The starting design was a 78-residue minibinder that laid one strand along a strand of its target, a non-canonical purine NTP pyrophosphatase from Actinomycetes, and rested its helices on the neighbouring surface.

Target sequence: MSRTIRVATGNAAKMEMLGRFLAAADLTPVMADPGDAEDLAPVGYESAVLAKLAGVVAGDPGDHSPVVAHDCGFEFECLGGAPGADTKKWLAEVGPGISGVLTPNTAVRVVHWAALGLGSEIHTFYEIDLRTVPERWAVTHHPGLPLTDRFHGPSDGLQRLMTRVAAKIRTEAEEGP

Starting binder: METELGRLSQEFEGRTFTITRYRDGSDADDDPEAAERSPILRLYDEDGELVDLTENADVWRALFADSDEDDLRRLLAA

The two are predicted to dock like this:
């Protein structure tokens, strides 16, 4: 019987993505919508994941199961490291014009953060993929397609991140209270 | 062994709470860069007793909502 983990997201695509990694680590992921909590602390990635986690915990204060929140952002060399933690807002603003604002063959850092509420503690983690903006953008530039699928280079940062989250849960379960 | 990285205190409903950020020593033994990337946060009441974050979300949210932005940045960057 695998242990339940709440995934602090209201986004079905993110739930599916995170859920696959967590299920592969023998956890049972369940969606837990943080509501408006991610707007409470706009000071960066870590603040964003902590706000999501707090929103889930506040919504069900009697639930003691682990909870994980995730946030991702792009730091483009050609934009001086922008947009960073503001990536979601930035993507909405540039929309279909994104290929016109990025310089091909330049670096992009794909930054993943997680916060894990486990017992009486919060653990935070990050992993970074060092990737490259493509020389030729594929003809289709659809808002619904993952932008990360178009960058070149290693793309296992989220997998590494979720592996560390699962390992922390397993270690705490083995040690017990 | 855990190393304190920073702390932030705030009043909530007439009581003082402290959130403290630590470097996780278990990660440092295997991968020092992983330890730098995986801090732990704990919440303490004014008597120095550990408060369960998963049952005290109101305190947690108030610390994030009511703290000075510069203080919060210093905590999270520490």

Every structure and every effect on binding here came from computational prediction, not measurement.

Binder Arg37, Pro39 and Leu41 made backbone hydrogen bonds to target Tyr126, Thr124 and Ile122, respectively. The binder's second helix covered target Leu50, Val57 and Ile122, and its third gathered around target Val43. Salt bridges, including binder Arg42 to target Glu121, supplemented this nonpolar contact. The starting design served as the first lead.

Carrying T54E+E55D, the binder was predicted to be essentially unchanged in binding, and the lead stayed. In the second helix, Thr54 had only grazed the target, whereas Glu54 paired with target Arg6 and leaned on Val57 and His64. Asp55 made no lasting contact. Exposed salt bridges often gain little because water competes for both charges.

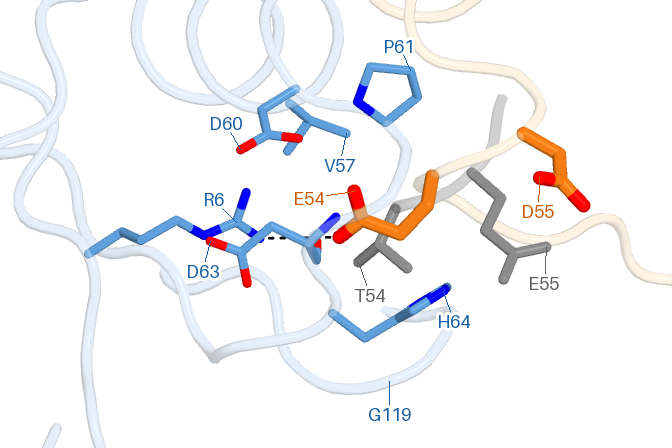
T54E+E55D near target Arg6, Val57 and His64, with old side chains gray, new ones orange and target residues blue. Here and below, any dashes link polar atoms that lie close in one sampled model; the text goes by what most predictions agree on, which may be fewer bonds.

With L41F, predicted binding came out far stronger, and this design became the current lead. On the pairing strand, Phe41 kept leucine's backbone bond and its contacts with target Leu50 and Ile122, and also reached Thr124. The larger ring probably filled this space better, although binder Arg21 and Arg37 lost some polar contacts.

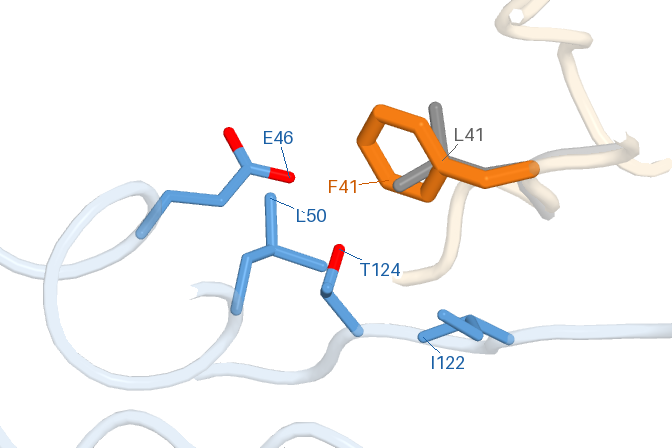
L41F among target Glu46, Leu50, Ile122 and Thr124.

Carrying D27A, the binder was expected to attach about as firmly as the current lead, and the mutation was dropped. Neither side chain at this loop position engaged the target steadily. The salt bridge from binder Arg37 to target Glu127 disappeared without evident cost.

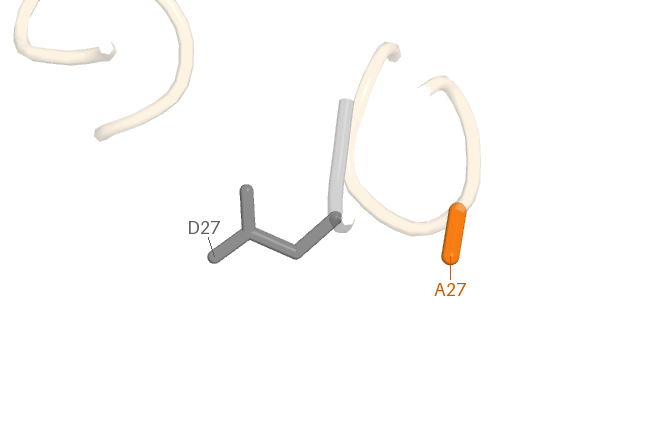
D27A, with no target residue near enough to draw.

Against the current lead, P39F+L50V was predicted to give a better binder, and both mutations were kept. Phe39 preserved the strand's backbone bond to target Thr124 and added contact with Trp113 and Tyr126. In the binder's loop, Val50 drew back from target Ser120. The aromatic contact seemed the likelier cause, but neither mutation was tested alone.

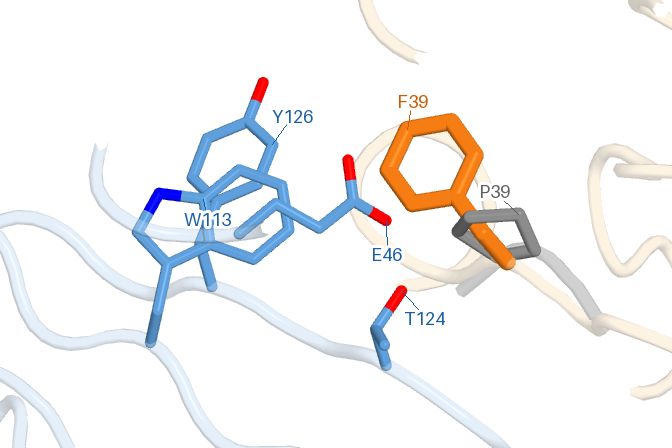
P39F beside target Trp113, Thr124 and Tyr126.

Carrying D27E+F41L, the binder was modelled as roughly unchanged in binding, so Asp27 and Phe41 stayed. Glu27 lost the salt bridge that Asp27 had by now formed with target Arg164. Leu41 retained target Leu50 and the backbone bond but gave up the ring's other contacts. Those losses did not explain the tie; perhaps the ring at 41 mattered less once Phe39 was present.

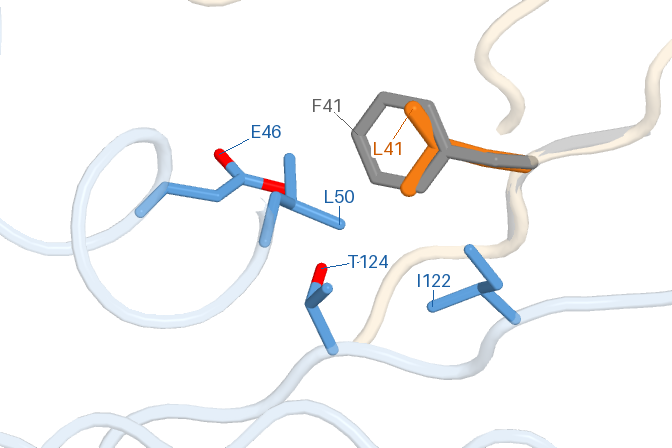
F41L among target Glu46, Leu50, Ile122 and Thr124.

With T54A+N56S+F64L, computed binding came out stronger, making this design the current lead. All the mutations lay in the second helix. Ala54 surrendered a hydrogen bond to target His64, position 56 remained out of contact, and Leu64 touched target Ala51 as well as Leu50. Binder Trp60 also reached target Leu50, suggesting a better-seated helix, though no single mutation could be credited.

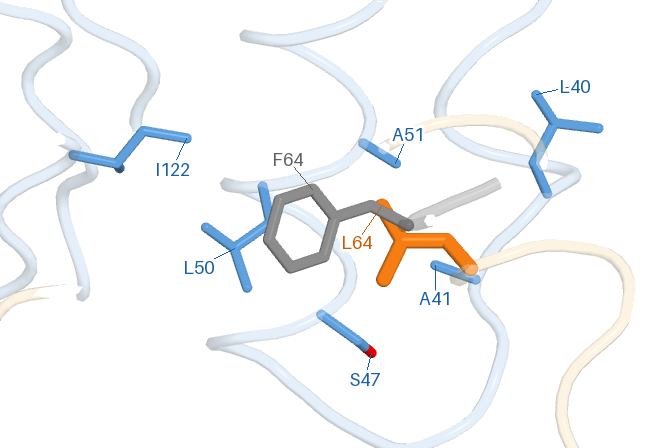
F64L near target Ser47, Leu50 and Ala51.

Carrying R21Y+R37V+F39H, the binder was expected to attach far less firmly, and the design was discarded. On the second strand, Tyr21 replaced a salt bridge to target Glu46 with a hydrogen bond. Val37, ending the first helix, lost arginine's bonds to target Tyr126, Glu127 and Arg164. His39 kept its backbone pairing and bonded to target Glu46, but left Trp113 and Tyr126. Any of these changes could have contributed.

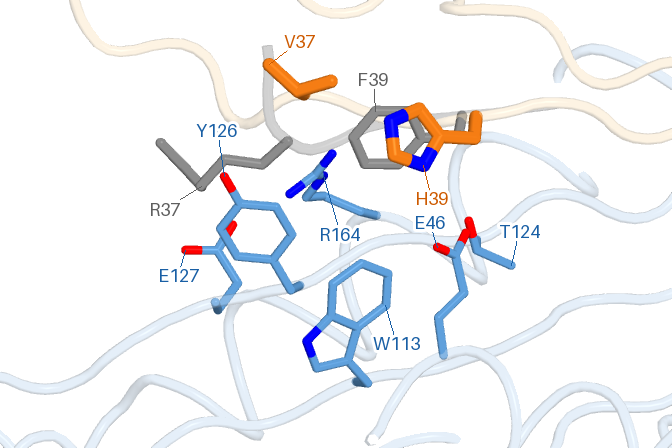
R37V+F39H near target Glu46, Trp113, Tyr126 and Glu127.

Against the current lead, R37Q+E69Q was predicted to leave binding much the same, and it was not adopted. Gln37 lost the salt bridge to target Glu127 but held its hydrogen bonds to Tyr126 and no longer put a positive charge beside Arg164. In the third helix, Gln69 lay against target Val43 as glutamate had.

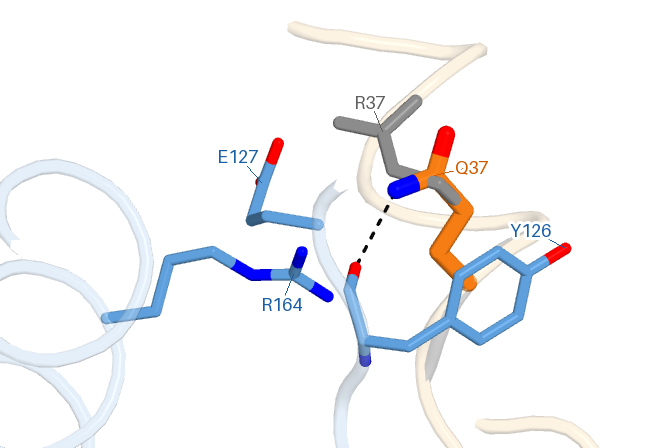
R37Q beside target Tyr126, Glu127 and Arg164.

Carrying R42A+L72P, the binder was severely impaired in predicted binding, and the current lead stood. On the pairing strand, Ala42 could not replace arginine's salt bridge and close contact with target Glu121. Pro72 lost target Val43 and, lacking a backbone amide hydrogen, may have distorted the third helix.

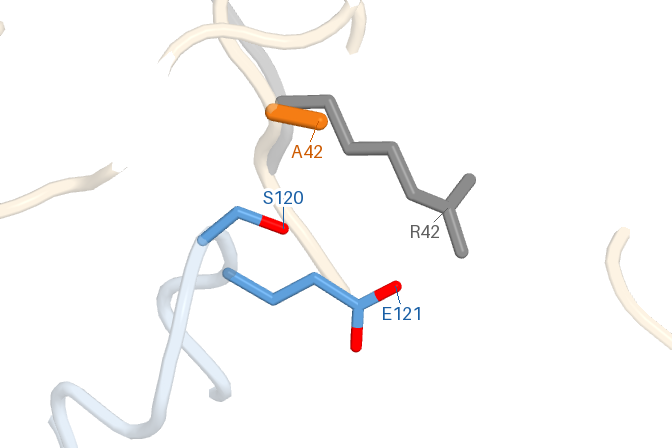
R42A beside target Ser120 and Glu121.

With R37Q alone, modelled binding came out about equal to that of the current lead, which kept Arg37. Glutamine again preserved the hydrogen bonds to target Tyr126 and Arg164. The bridge to target Glu127 appeared dispensable, or its loss was offset by less repulsion from Arg164.

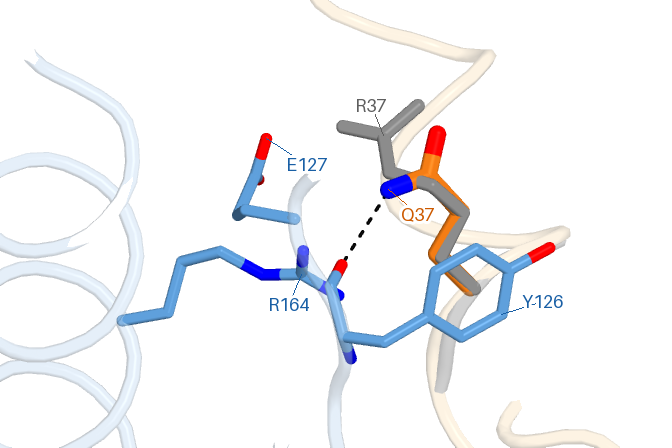
R37Q with target Tyr126, Glu127 and Arg164.

Carrying D58Y+E69K+L72A, the binder was expected to attach with similar firmness, and nothing was carried forward. Tyr58 in the second helix settled on target Ala58, while Lys69 kept target Val43, reached Ala41 and bonded to the backbone of Leu40. Ala72 lost target Val43. Unless the gains masked that loss, the earlier R42A+L72P result probably owed more to proline or to the missing Arg42 than to the missing leucine.

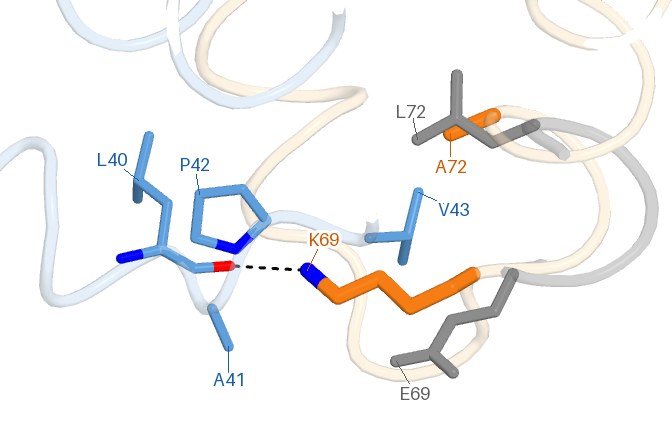
E69K+L72A near target Leu40, Ala41 and Val43.

Against the current lead, R37F+R61W was predicted to make a poorer binder, and it was set aside. Phe37 still paired with and touched target Tyr126 but lost arginine's other polar contacts. In the second helix, Trp61 exchanged target Ala54 for target Ala37. Binder Phe39 and Trp60 also lost contacts, so the bulky rings may have disturbed their neighbours.

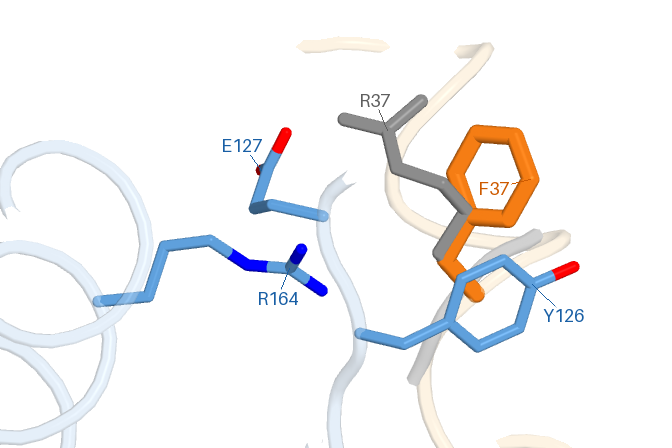
R37F beside target Tyr126, Glu127 and Arg164.

Carrying V51I+L53M+E69Q, the binder was computed to be greatly impaired in binding, and the design was rejected. Binder Leu53, in the second helix, had nestled among target Leu53, Val57, Gly117, Ser120 and Ile122, while loop residue Val51 had only brushed target Ser120. None of the new residues held a steady contact, and the third helix left target Val43, suggesting that the whole binder had shifted.

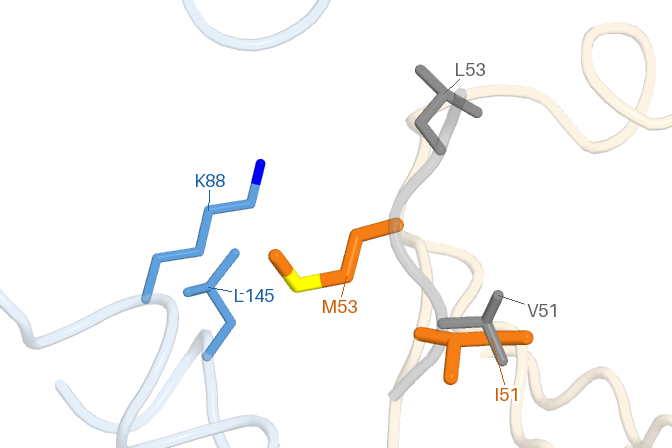
V51I+L53M near target Lys88 and Leu145, with the old binder laid onto the new pose.

With R37V+L53M, predicted binding came out weaker, leaving the current lead in place. This time Met53 occupied much of leucine's site and made a backbone bond to target Gly119. Val37 touched target Tyr126 but lost the hydrogen bonds to it and the bridge to Glu127. Both valine designs lost that backbone pairing, a plausible cause, although methionine could have shared the blame.

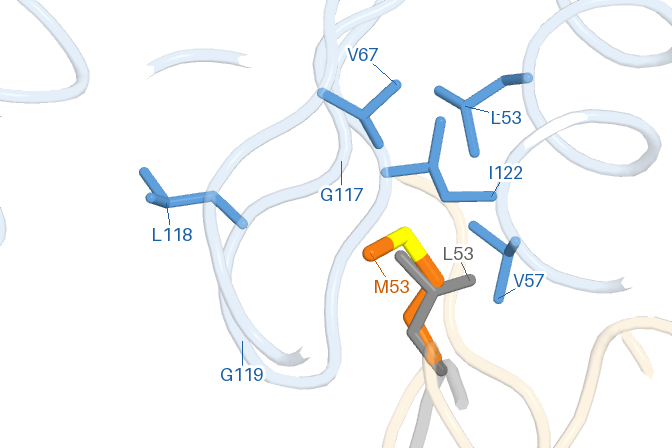
L53M among target Leu53, Val57, Val67, Gly119 and Ile122.

Carrying S38Y+L53Q, the binder was expected to attach far less firmly, and neither mutation was kept. No reliable bound arrangement emerged, so new contacts could not be read. Tyrosine may have crowded the strand where Ser38 had bonded to target Arg164, and glutamine would have brought a polar amide into a largely nonpolar site.

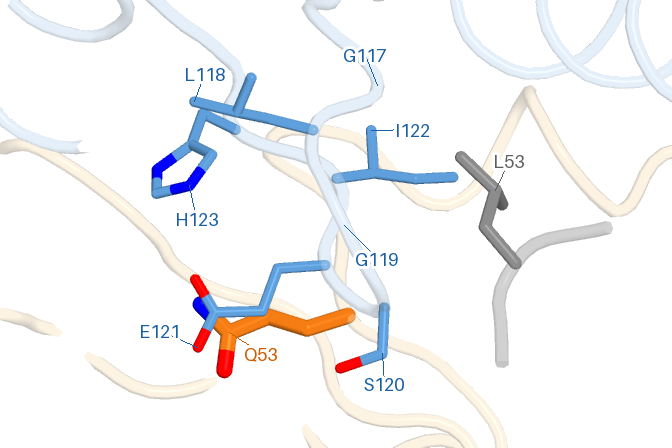
L53Q laid onto the earlier design's pose, near target Gly117, Ser120 and Ile122.

Against the current lead, R37K was predicted to leave binding about the same, and arginine stayed. Lys37 retained the backbone pairing and side-chain contact with target Tyr126, along with the bridge to Glu127. Like glutamine, it offered a long, flexible side chain with a polar end.

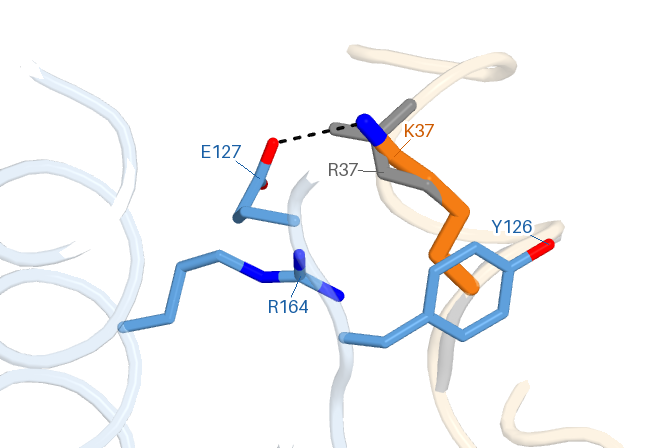
R37K beside target Tyr126, Glu127 and Arg164.

The best design overall carried P39F+L41F+L50V+T54A+N56S+F64L and was predicted to bind far better than the start, with a confidently modelled interface.

Final binder: METELGRLSQEFEGRTFTITRYRDGSDADDDPEAAERSFIFRLYDEDGEVVDLAESADVWRALLADSDEDDLRRLLAA

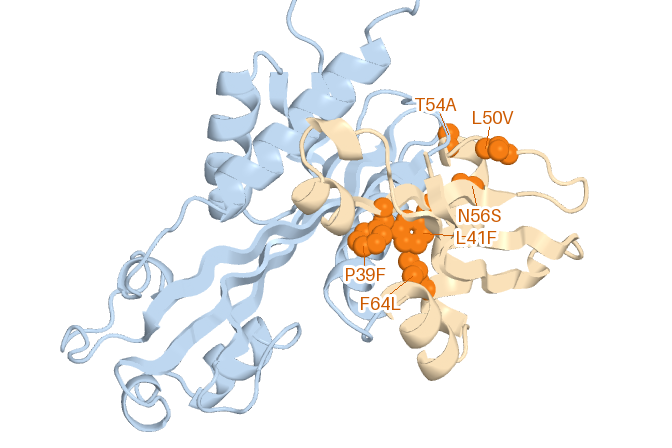
The final complex, with the target pale blue, the binder pale orange and side chains that differ from the start as orange spheres.

The predictions favored a binder that paired its backbone with target Ile122, Thr124 and Tyr126 and covered the adjacent surface with nonpolar side chains. Phenylalanine at binder position 41 gave the clearest single gain, though leucine was tolerated in a later design containing Phe39. Also favored, as parts of combined changes, were phenylalanine at 39 against target Trp113 and Tyr126, and leucine at 64 against target Leu50 and Ala51. Binder position 37 accepted arginine, lysine or glutamine, and extra contacts from positions 54, 58 and 69 brought no net gain.

The warnings were less certain, because each came from combined mutations. The predictions favored keeping binder Arg21 opposite target Glu46, Arg42 opposite target Glu121, a small serine at 38 and leucine at 53. They argued against valine or phenylalanine at 37, histidine at 39, methionine or glutamine at 53, tryptophan at 61 and proline within the third helix.